Student: The target is dUTP diphosphatase from Mycoplasma, an enzyme that breaks down dUTP and so helps keep uracil out of DNA. The binder is a minibinder of 76 residues.
Target sequence: MKLSELLQYQKELDEKVLEKQFSSLDEFSLLLARKTALVVEFFEFLNETLLFKYWTKKEIKLENLKEEFIDIVHFTLSLCLIYKKEEEAEKCILGTSREGGSNLYVLAREDNKLRTELLHISYSWMASIHEAIQEKNFKEWLGWLSWISVLMNLKGEEIKENYLSKWKINFDRLESNS
Starting binder sequence: SREEVADALLDELVENAGSMSNEEVKEIIDELKSAGYSKPEILDLIPKLFVKAADNDGDSDDMYDLAEKIFELLMQ

Predicted structure:
Amino acid sequence: MKLSELLQYQKELDEKVLEKQFSSLDEFSLLLARKTALVVEFFEFLNETLLFKYWTKKEIKLENLKEEFIDIVHFTLSLCLIYKKEEEAEKCILGTSREGGSNLYVLAREDNKLRTELLHISYSWMASIHEAIQEKNFKEWLGWLSWISVLMNLKGEEIKENYLSKWKINFDRLESNS
Amino acid sequence: SREEVADALLDELVENAGSMSNEEVKEIIDELKSAGYSKPEILDLIPKLFVKAADNDGDSDDMYDLAEKIFELLMQ
């Protein structure tokens, strides 16, 4: 699935937010809020991986993990529109069309070597995320997104369906608050 | 520079993604190590692999398979 397939949906949602008076922020402050939201969703994703939570034996709630990834996609698209990176989104492929494979974050719950490698990868991303989401580095951020979709073994159609489901919930809420 | 070597090796991976054996991918990983890349540093190159694939209109399934293969070989 090309990330650009979702751009028009995200544009409509972002425009509706502005129409409904949900933004009293100036343009620069609104950009900071969207970057902050992306960082928050990335850390919520890390929470759902359970990688760093050495104190728990919980199993991953796979649907929650997927939801947090979809939230990252939402705010990535919002930044993509602000940065005017539509061409880069056209070239960004998320997910696969093939069958099989496994979610590596799920497998890592029972494989300490895999968990250690994923924790290392996650820490590198956490340490770098501020710079990675800047306009000048945004192409590389899109590469991270593709790599996360590999680690999760996500299908492109699954990503699209989950994005559109959440988009509709958000859009309907905005319409009902008019 | 090791960055120039890595850039060339990533180009080779992208250009041949659908046709590479495990042995061929392992040889490229060994060349990256010989150029001075550690395992964590090689894993950090995978996002750049996707960036290069995007620039070259690469097949997403081939790149997905390639990224998994690199990870699996590094886990050995």
What does the binding site look like?

Tutor: It is mostly helical. Leu104, Leu114, Leu118, Ile121, Trp125, Trp144, Trp147, Val150 and Leu151 of the target offer greasy surface, with charges among them: Lys91, Lys113, Glu117, Lys139 and Glu140. A loop adds Ile93, Gly95, Thr96, Ser97 and Arg98. The binder meets all this with its helices 3 and 4. Nothing here comes from a lab: the structures are modelled, and each effect is called from how a structure prediction model rates the interface.

Student: The first candidate is Leu43Val + Ala67Ile. Leu43, on helix 3, packs against the target's Ile121, and Ala67, on helix 4, rests on its Trp147. Do these mutations hurt or help the binder's predicted binding?

Tutor: They hurt, by a large margin in the prediction, so the starting design remains the running best. The model doesn't settle on a pose, leaving no new contacts to read. All the side chains involved are nonpolar, so polarity doesn't explain the loss, and the pair can't be separated.

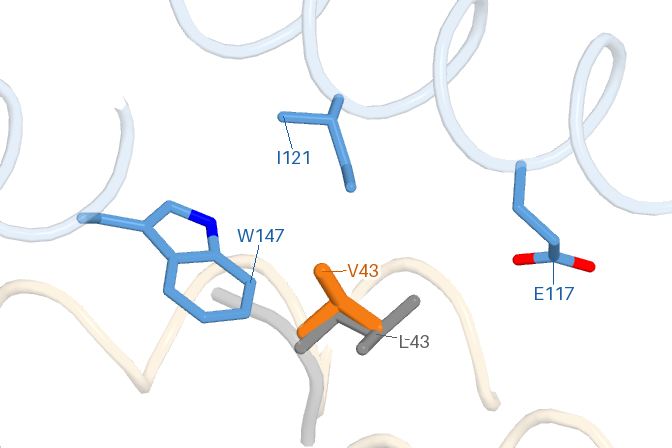
Close-up of Leu43Val with the target's Glu117, Ile121 and Trp147; the old side chain is gray, the new one orange and the target's residues blue. Throughout, dashed lines are the polar contacts of just the one model drawn; the description keeps to bonds found in a majority of the models.

Student: Next is Phe50Leu, alone. Phe50, on helix 3, lies against Ser146, Trp147 and Val150 of the target. Is the variant a predicted improvement?

Tutor: No, it is a predicted regression, and the start stays in place. Leu50 keeps Trp147 but loses Ser146 and Val150. Elsewhere, the binder's Lys39 gives up its salt bridge with Glu117 and ends up near Lys113, a like charge, while Asp61 drops its hydrogen bonds to Thr96 and to the backbone of Ser97. Tyr64 gains contacts with Ile93 and Ser146, without making up the difference. Probably Leu, smaller and not aromatic, covers less of this greasy patch.

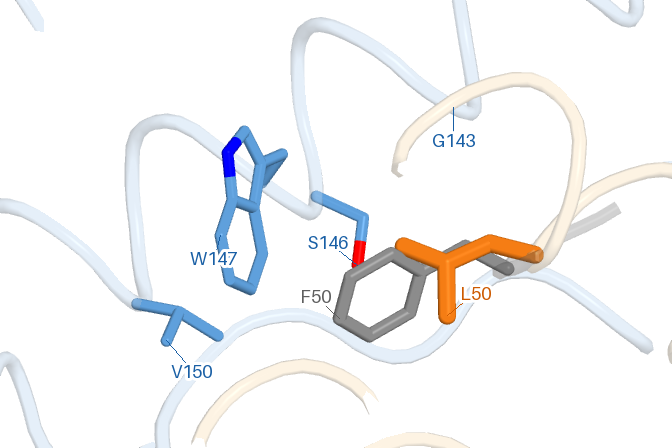
Close-up of Phe50Leu with the target's Gly143, Ser146, Trp147 and Val150.

Student: The same position changes again in Lys48Tyr + Phe50Ser. Lys48, also on helix 3, only grazes the target's Glu140, and Phe50 has the contacts just described. Will this pair let the binder engage the target more strongly?

Tutor: No, far less strongly, according to the prediction. The running best is unchanged, and the variant's placement is too uncertain to show contacts. Ser is small and polar, a likely poor replacement for Phe beside Trp147 and Val150, but Lys48Tyr may contribute too.

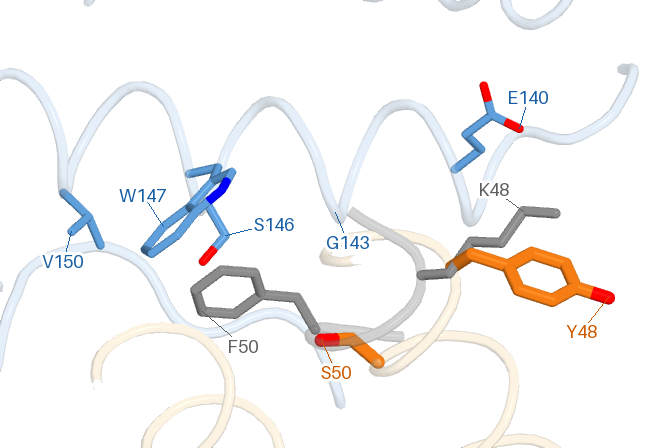
Close-up of Phe50Ser and Lys48Tyr with the target's Glu140, Gly143, Ser146, Trp147 and Val150.

Student: Now Phe71Val. Phe71, on helix 4, packs against Leu104, Leu114, Glu117 and Trp147 of the target. How would you categorise it: affinity-enhancing, affinity-reducing or affinity-neutral?

Tutor: Affinity-reducing, as predicted, so Phe71 stays. This is a single mutation, so the loss belongs to it. No reliable contacts can be given for Val71, but Val is smaller than Phe and has no ring, so it probably fills the greasy pocket less well.

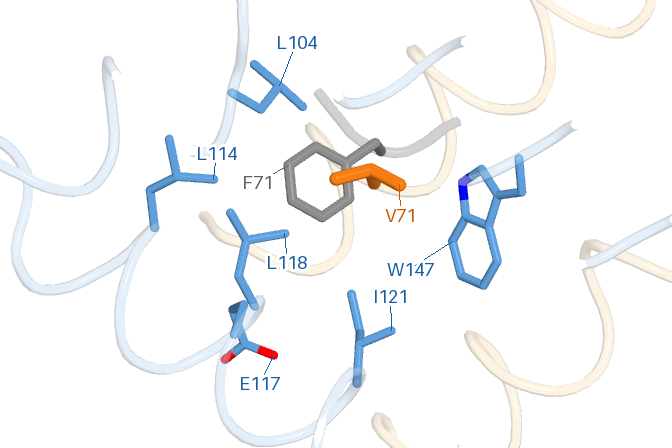
Close-up of Phe71Val with the target's Leu104, Leu114, Glu117, Leu118, Ile121 and Trp147.

Student: The next candidate is Ser60Ile + Asp65Gln, both on helix 4. Ser60 touches the target's Ile93, while Asp65 packs against Arg98 and forms a salt bridge with it. Does the variant bind more tightly than the running best?

Tutor: No; predicted binding is much weaker, and neither mutation is kept. The model offers no trustworthy pose. Gln is neutral, so it cannot keep the salt bridge to Arg98, which is a plausible part of the loss. What Ile60 does on its own remains unknown.

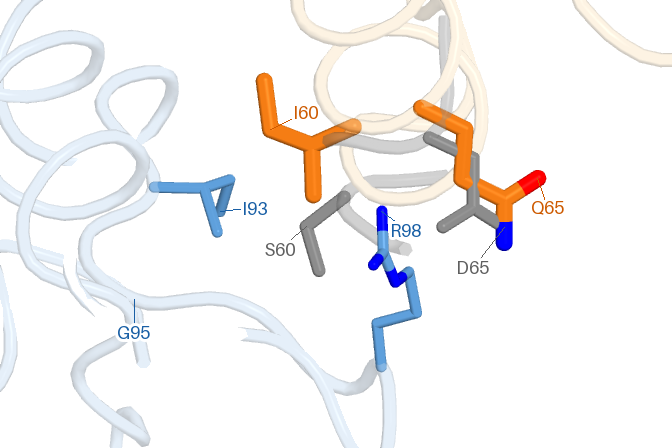
Close-up of Ser60Ile and Asp65Gln with the target's Ile93, Gly95 and Arg98.

Student: Val51Ile looks mild. Val51, on helix 3, packs against Lys139 and Glu140 of the target. Does the mutation hurt or help?

Tutor: It hurts, in the prediction, and Val51 is retained. Ile51 touches the same two residues, so the local contacts don't explain the result. Farther away, Asp61 loses its hydrogen bonds to Thr96 and to the backbone of Ser97, while the backbone of the binder's Gln76 gains one to Lys113. The lost bonds may matter, but that is only an inference.

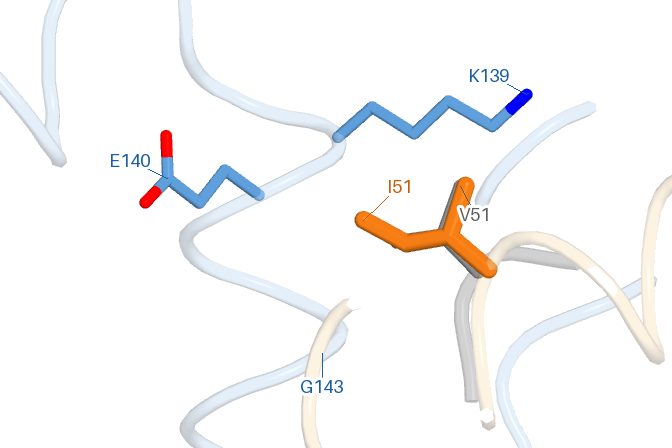
Close-up of Val51Ile with the target's Lys139, Glu140 and Gly143.

Student: Then come three together: Pro47Leu + Asp61Pro + Ala67Ser. Pro47, on helix 3, sits on Gly143, Trp144 and Trp147 of the target. Asp61, on helix 4, hydrogen-bonds to Thr96 and Ser97, and Ala67 rests on Trp147. Is this an improvement?

Tutor: No, the prediction shows a large regression, and the starting design is still the one to beat. The variant's contacts can't be read with confidence. Pro61 has no polar side chain to replace Asp61's hydrogen bonds, a likely cost, but the three effects can't be told apart.

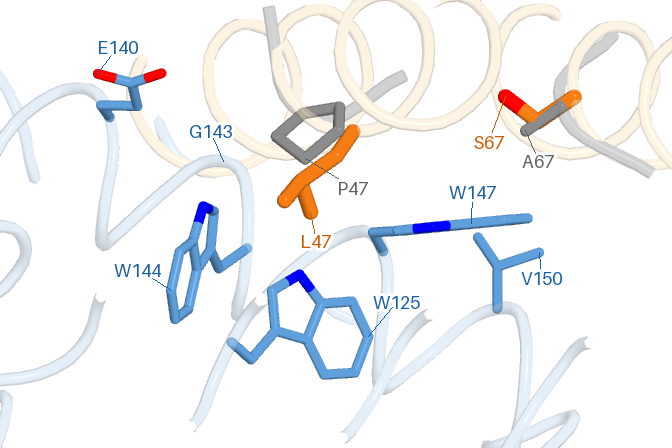
Close-up of Pro47Leu and Ala67Ser, laid onto the earlier design's pose, with the target's Trp125, Glu140, Gly143, Trp144, Trp147 and Val150.

Student: Next, Asp44Met + Met75Ile. Asp44, on helix 3, hardly meets the target's Ser124. Met75, near the end of helix 4, packs against Lys113, Leu114 and Glu117, and its backbone hydrogen-bonds to Lys113. Will the pair let the binder engage the target more strongly?

Tutor: Yes, more strongly, the model predicts, so both mutations are carried forward in a new running best. Met44 now packs against Ser124. Ile75 keeps the backbone bond to Lys113 but packs only on Glu117. Tyr64 also reaches Ser149, Ala67 reaches Val150, and Gln76's backbone bonds to Lys113. Swapping a charged side chain for a larger nonpolar one at 44 may help, though the pair shares the credit.

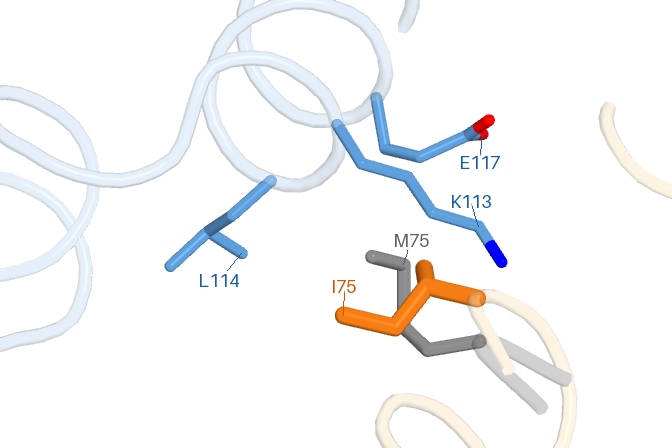
Close-up of Met75Ile with the target's Lys113, Leu114 and Glu117.

Student: On that design, the candidate is Lys48His + Asp61His + Tyr64Leu. Lys48 now has a salt bridge with the target's Glu140, and Asp61 hydrogen-bonds to Thr96 and Ser97. Tyr64, on helix 4, packs against Gly95, Thr96, Arg98, Ser149, Val150 and Asn153, and hydrogen-bonds to the backbone of Ser149, Val150, Asn153 and Leu154. How do you categorise this one?

Tutor: Affinity-reducing, and strongly so by prediction; the running best stands. No dependable pose emerges. Leu64 has no hydroxyl, so it cannot make Tyr64's hydrogen bonds, and His61 lacks Asp's negative charge. Either could matter, and the triple doesn't say which.

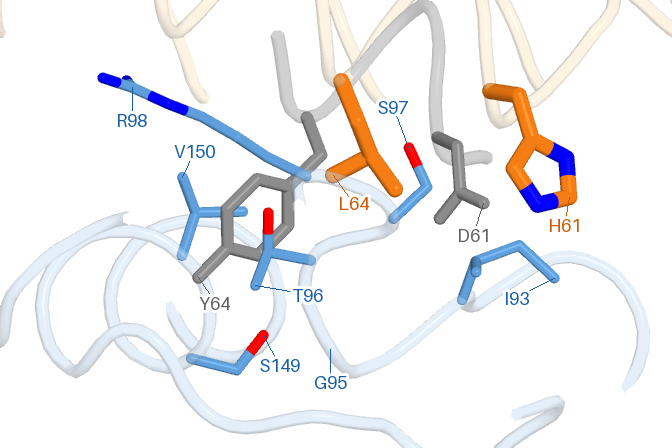
Close-up of Tyr64Leu and Asp61His with the target's Ile93, Gly95, Thr96, Ser97, Arg98, Ser149 and Val150.

Student: Another triple: Leu43Ser + Val51Asn + Tyr64Ala. Leu43 packs against the target's Ile121, Val51 against Lys139 and Glu140, and Tyr64 has the broad set of contacts just listed. Does this variant bind more tightly than the running best?

Tutor: Yes, it is predicted to bind much more tightly, and all three mutations are carried forward. Ser43 still touches Ile121. Asn51 packs on Lys139 and hydrogen-bonds to its backbone. Ala64 keeps only Arg98 and Val150. Nearby, Asp61 now packs on Arg98, and Glu68 on Trp147 and Val150, but Asp61's bond to Thr96, Ala67's contact with Val150 and Ile75's backbone bond to Lys113 are gone. Asn51's polar side chain may suit this spot, yet the contacts don't fully explain so large a gain, and none of the three can claim it alone.

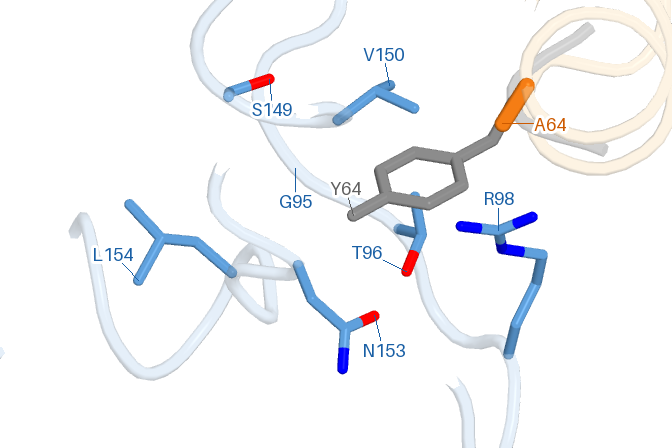
Close-up of Tyr64Ala with the target's Gly95, Thr96, Arg98, Ser149, Val150, Asn153 and Leu154.

Student: Now Asn51Asp + Ala54Leu. Asn51 has its contacts with Lys139, and Ala54, on helix 3, packs against the target's Lys91. Hurt or help?

Tutor: They hurt, with a large predicted loss, so Asn51 and Ala54 stay. The model can't place this variant firmly. Asp51 brings a negative charge into the neighborhood of Glu140, which may be unfavorable, but Leu54 could equally be at fault.

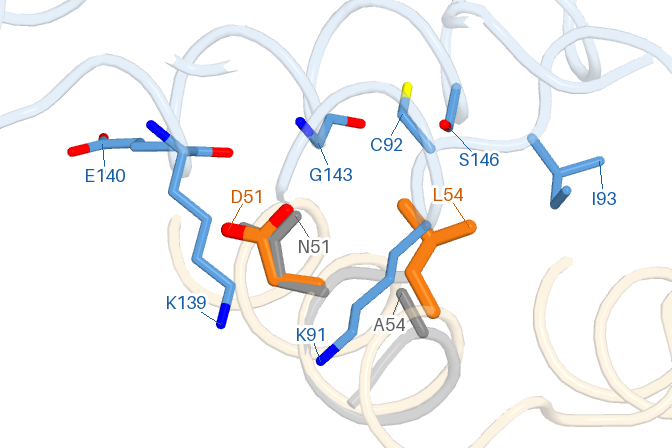
Close-up of Asn51Asp and Ala54Leu, laid onto the earlier design's pose, with the target's Lys91, Cys92, Ile93, Lys139, Glu140, Gly143 and Ser146.

Student: The next candidate is Asp55Glu + Phe71Trp + Leu74His. Asp55, on helix 3, has a salt bridge with the target's Lys139. Phe71 now packs against Leu104, Leu114, Glu117, Leu118, Ile121, Trp147 and Leu151. Leu74, on helix 4, has no steady contact. Does this represent an improvement?

Tutor: No, a severe regression in the prediction, and the running best holds. Its contacts are too uncertain to describe. Trp is aromatic like Phe but larger, so it may not fit the same pocket. Glu55 keeps the charge of Asp55 on a longer side chain, and no single mutation can be blamed.

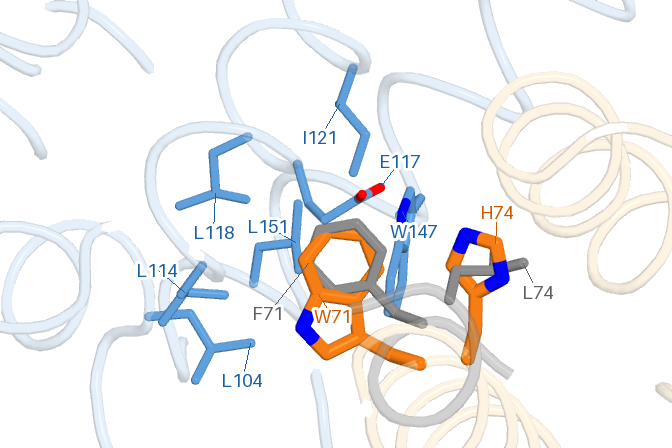
Close-up of Phe71Trp and Leu74His with the target's Leu104, Leu114, Glu117, Leu118, Ile121, Trp147 and Leu151.

Student: Ala64Tyr + Ala67Thr + Leu74Lys puts Tyr back at 64. Ala64 packs against Arg98 and Val150 of the target, Ala67 against Trp147, and Leu74 still has no steady contact. Will the binder engage the target more strongly?

Tutor: No, the prediction has it engaging far less strongly, and none of the three is adopted. Yet Tyr64 keeps both contacts and adds a hydrogen bond to the backbone of Ser102, Thr67 still meets Trp147, and Lys74 forms a salt bridge with Glu117. Asp61 also gains hydrogen bonds to Thr96 and to the backbone of Arg98. The losses are Ser60's contact with Ile93 and Glu68's with Trp147 and Val150. The contacts alone don't account for so large a drop.

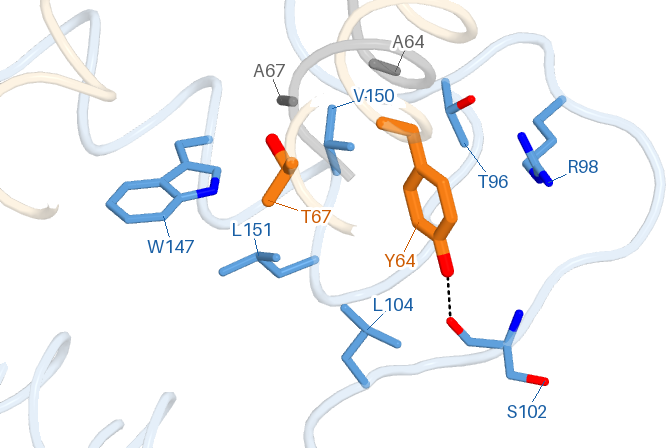
Close-up of Ala64Tyr and Ala67Thr with the target's Thr96, Arg98, Ser102, Leu104, Trp147, Val150 and Leu151.

Student: Ala67Ser now comes by itself. Ala67 packs against the target's Trp147. Which category does it fall into?

Tutor: Affinity-reducing, on the model's prediction, so Ala67 is kept. Ser67 makes only marginal contact with Trp147 and Val150, and Glu68 no longer packs on Trp147. A polar hydroxyl is probably less at home than a plain methyl against that greasy ring.

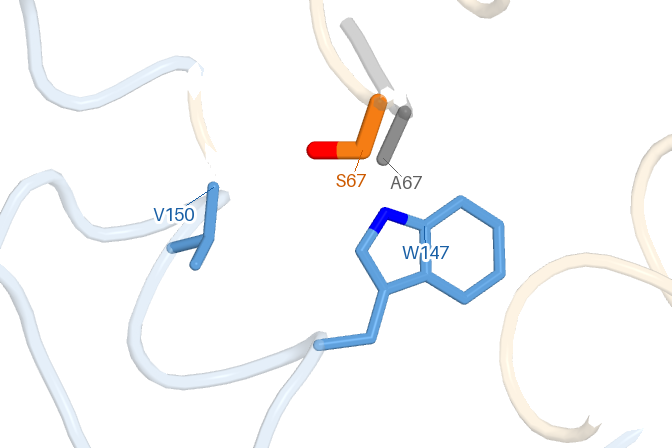
Close-up of Ala67Ser with the target's Trp147 and Val150.

Student: Then Asn51Leu + Ala54Glu + Phe71His. Asn51 packs on Lys139 and hydrogen-bonds to its backbone, Ala54 packs on Lys91, and Phe71 fills its pocket around Leu104, Leu114 and Trp147. Does this bind more tightly than the running best?

Tutor: No; binding is predicted to be much weaker, and the design stays as it was. Again, no clear pose is available. His is more polar than Phe, a likely handicap in a greasy pocket, and Leu51 cannot make Asn51's side-chain hydrogen bond. Their shares of the loss can't be divided.

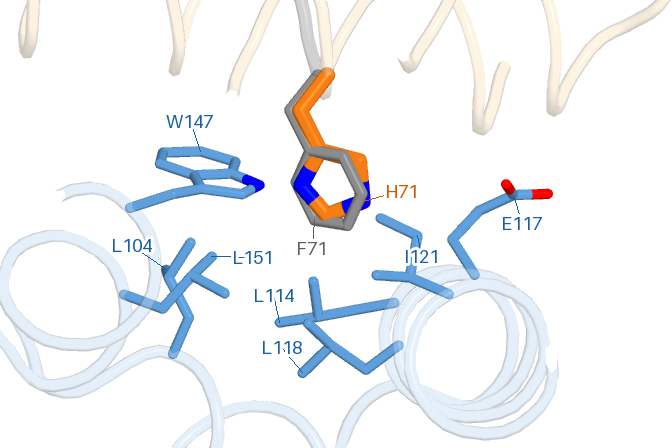
Close-up of Phe71His, laid onto the earlier design's pose, with the target's Leu104, Leu114, Glu117, Leu118, Ile121, Trp147 and Leu151.

Student: And Ala54Phe, on its own? Ala54 packs against the target's Lys91. Does it hurt or help?

Tutor: It helps, with a large predicted gain, and it becomes part of the running best. Phe54 packs on Ile93 instead of Lys91. Asn51 adds a hydrogen bond to the backbone of Gly143, and the binder's Asp57, in the loop between the helices, forms a salt bridge with Lys91. Glu68's contact with Trp147 is lost. A large nonpolar ring beside Ile93 is a likely reason for the gain.

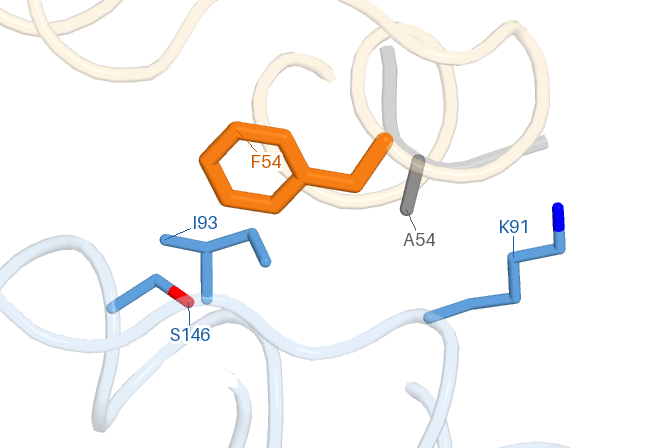
Close-up of Ala54Phe with the target's Lys91, Ile93 and Ser146.

Student: Which design comes out on top overall?

Tutor: This one, as no further candidates follow. It carries Leu43Ser, Asp44Met, Val51Asn, Ala54Phe, Tyr64Ala and Met75Ile, and is predicted to be far better than the start. Whether it really binds is unknown.
Final binder sequence: SREEVADALLDELVENAGSMSNEEVKEIIDELKSAGYSKPEISMLIPKLFNKAFDNDGDSDDMADLAEKIFELLIQ

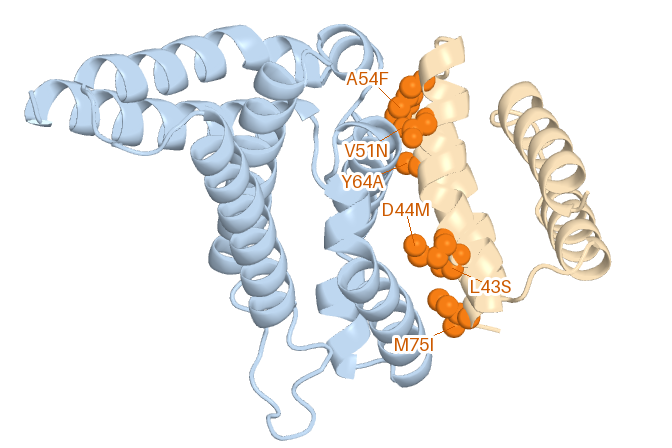
The whole final complex, with the target pale blue, the binder pale orange and the side chains that differ from the start shown as orange spheres.

Student: So what does this target want from a binder?

Tutor: The predictions favor nonpolar side chains of the right size over the greasy surface. Phe71 sits among Leu104, Leu114 and Trp147, and Phe50 on Trp147 and Val150. Val at 71 and Leu at 50 each lose on their own, and the other replacements there fail in company. Phe54 beside Ile93 gains on its own, while Leu and Glu at 54 were tried only in losing combinations. Ala67 should stay small and nonpolar against Trp147: Ser alone is worse, and Ile and Thr appear only in losing groups.

Around that core, charges should be matched: Asp65 and Glu68 with Arg98, Asp55 with Lys139, Asp57 with Lys91, and Lys39 with Glu117. Asp61 supplies hydrogen bonds to Ser97, and every candidate that replaces it loses, though always alongside other mutations.

Some lessons stay tentative. Met44 arrives with Ile75, and Ser43, Asn51 and Ala64 arrive together, so their separate values are unknown. At 51, Ile alone is worse than Val, and both Asp and Leu fail in combinations.

What to avoid is shrinking the key Phe residues, putting polar groups against Trp147, or giving up a matched charge. Nor should contacts simply be counted: Ala64 touches less than Tyr64, yet it belongs to the design the predictions favor.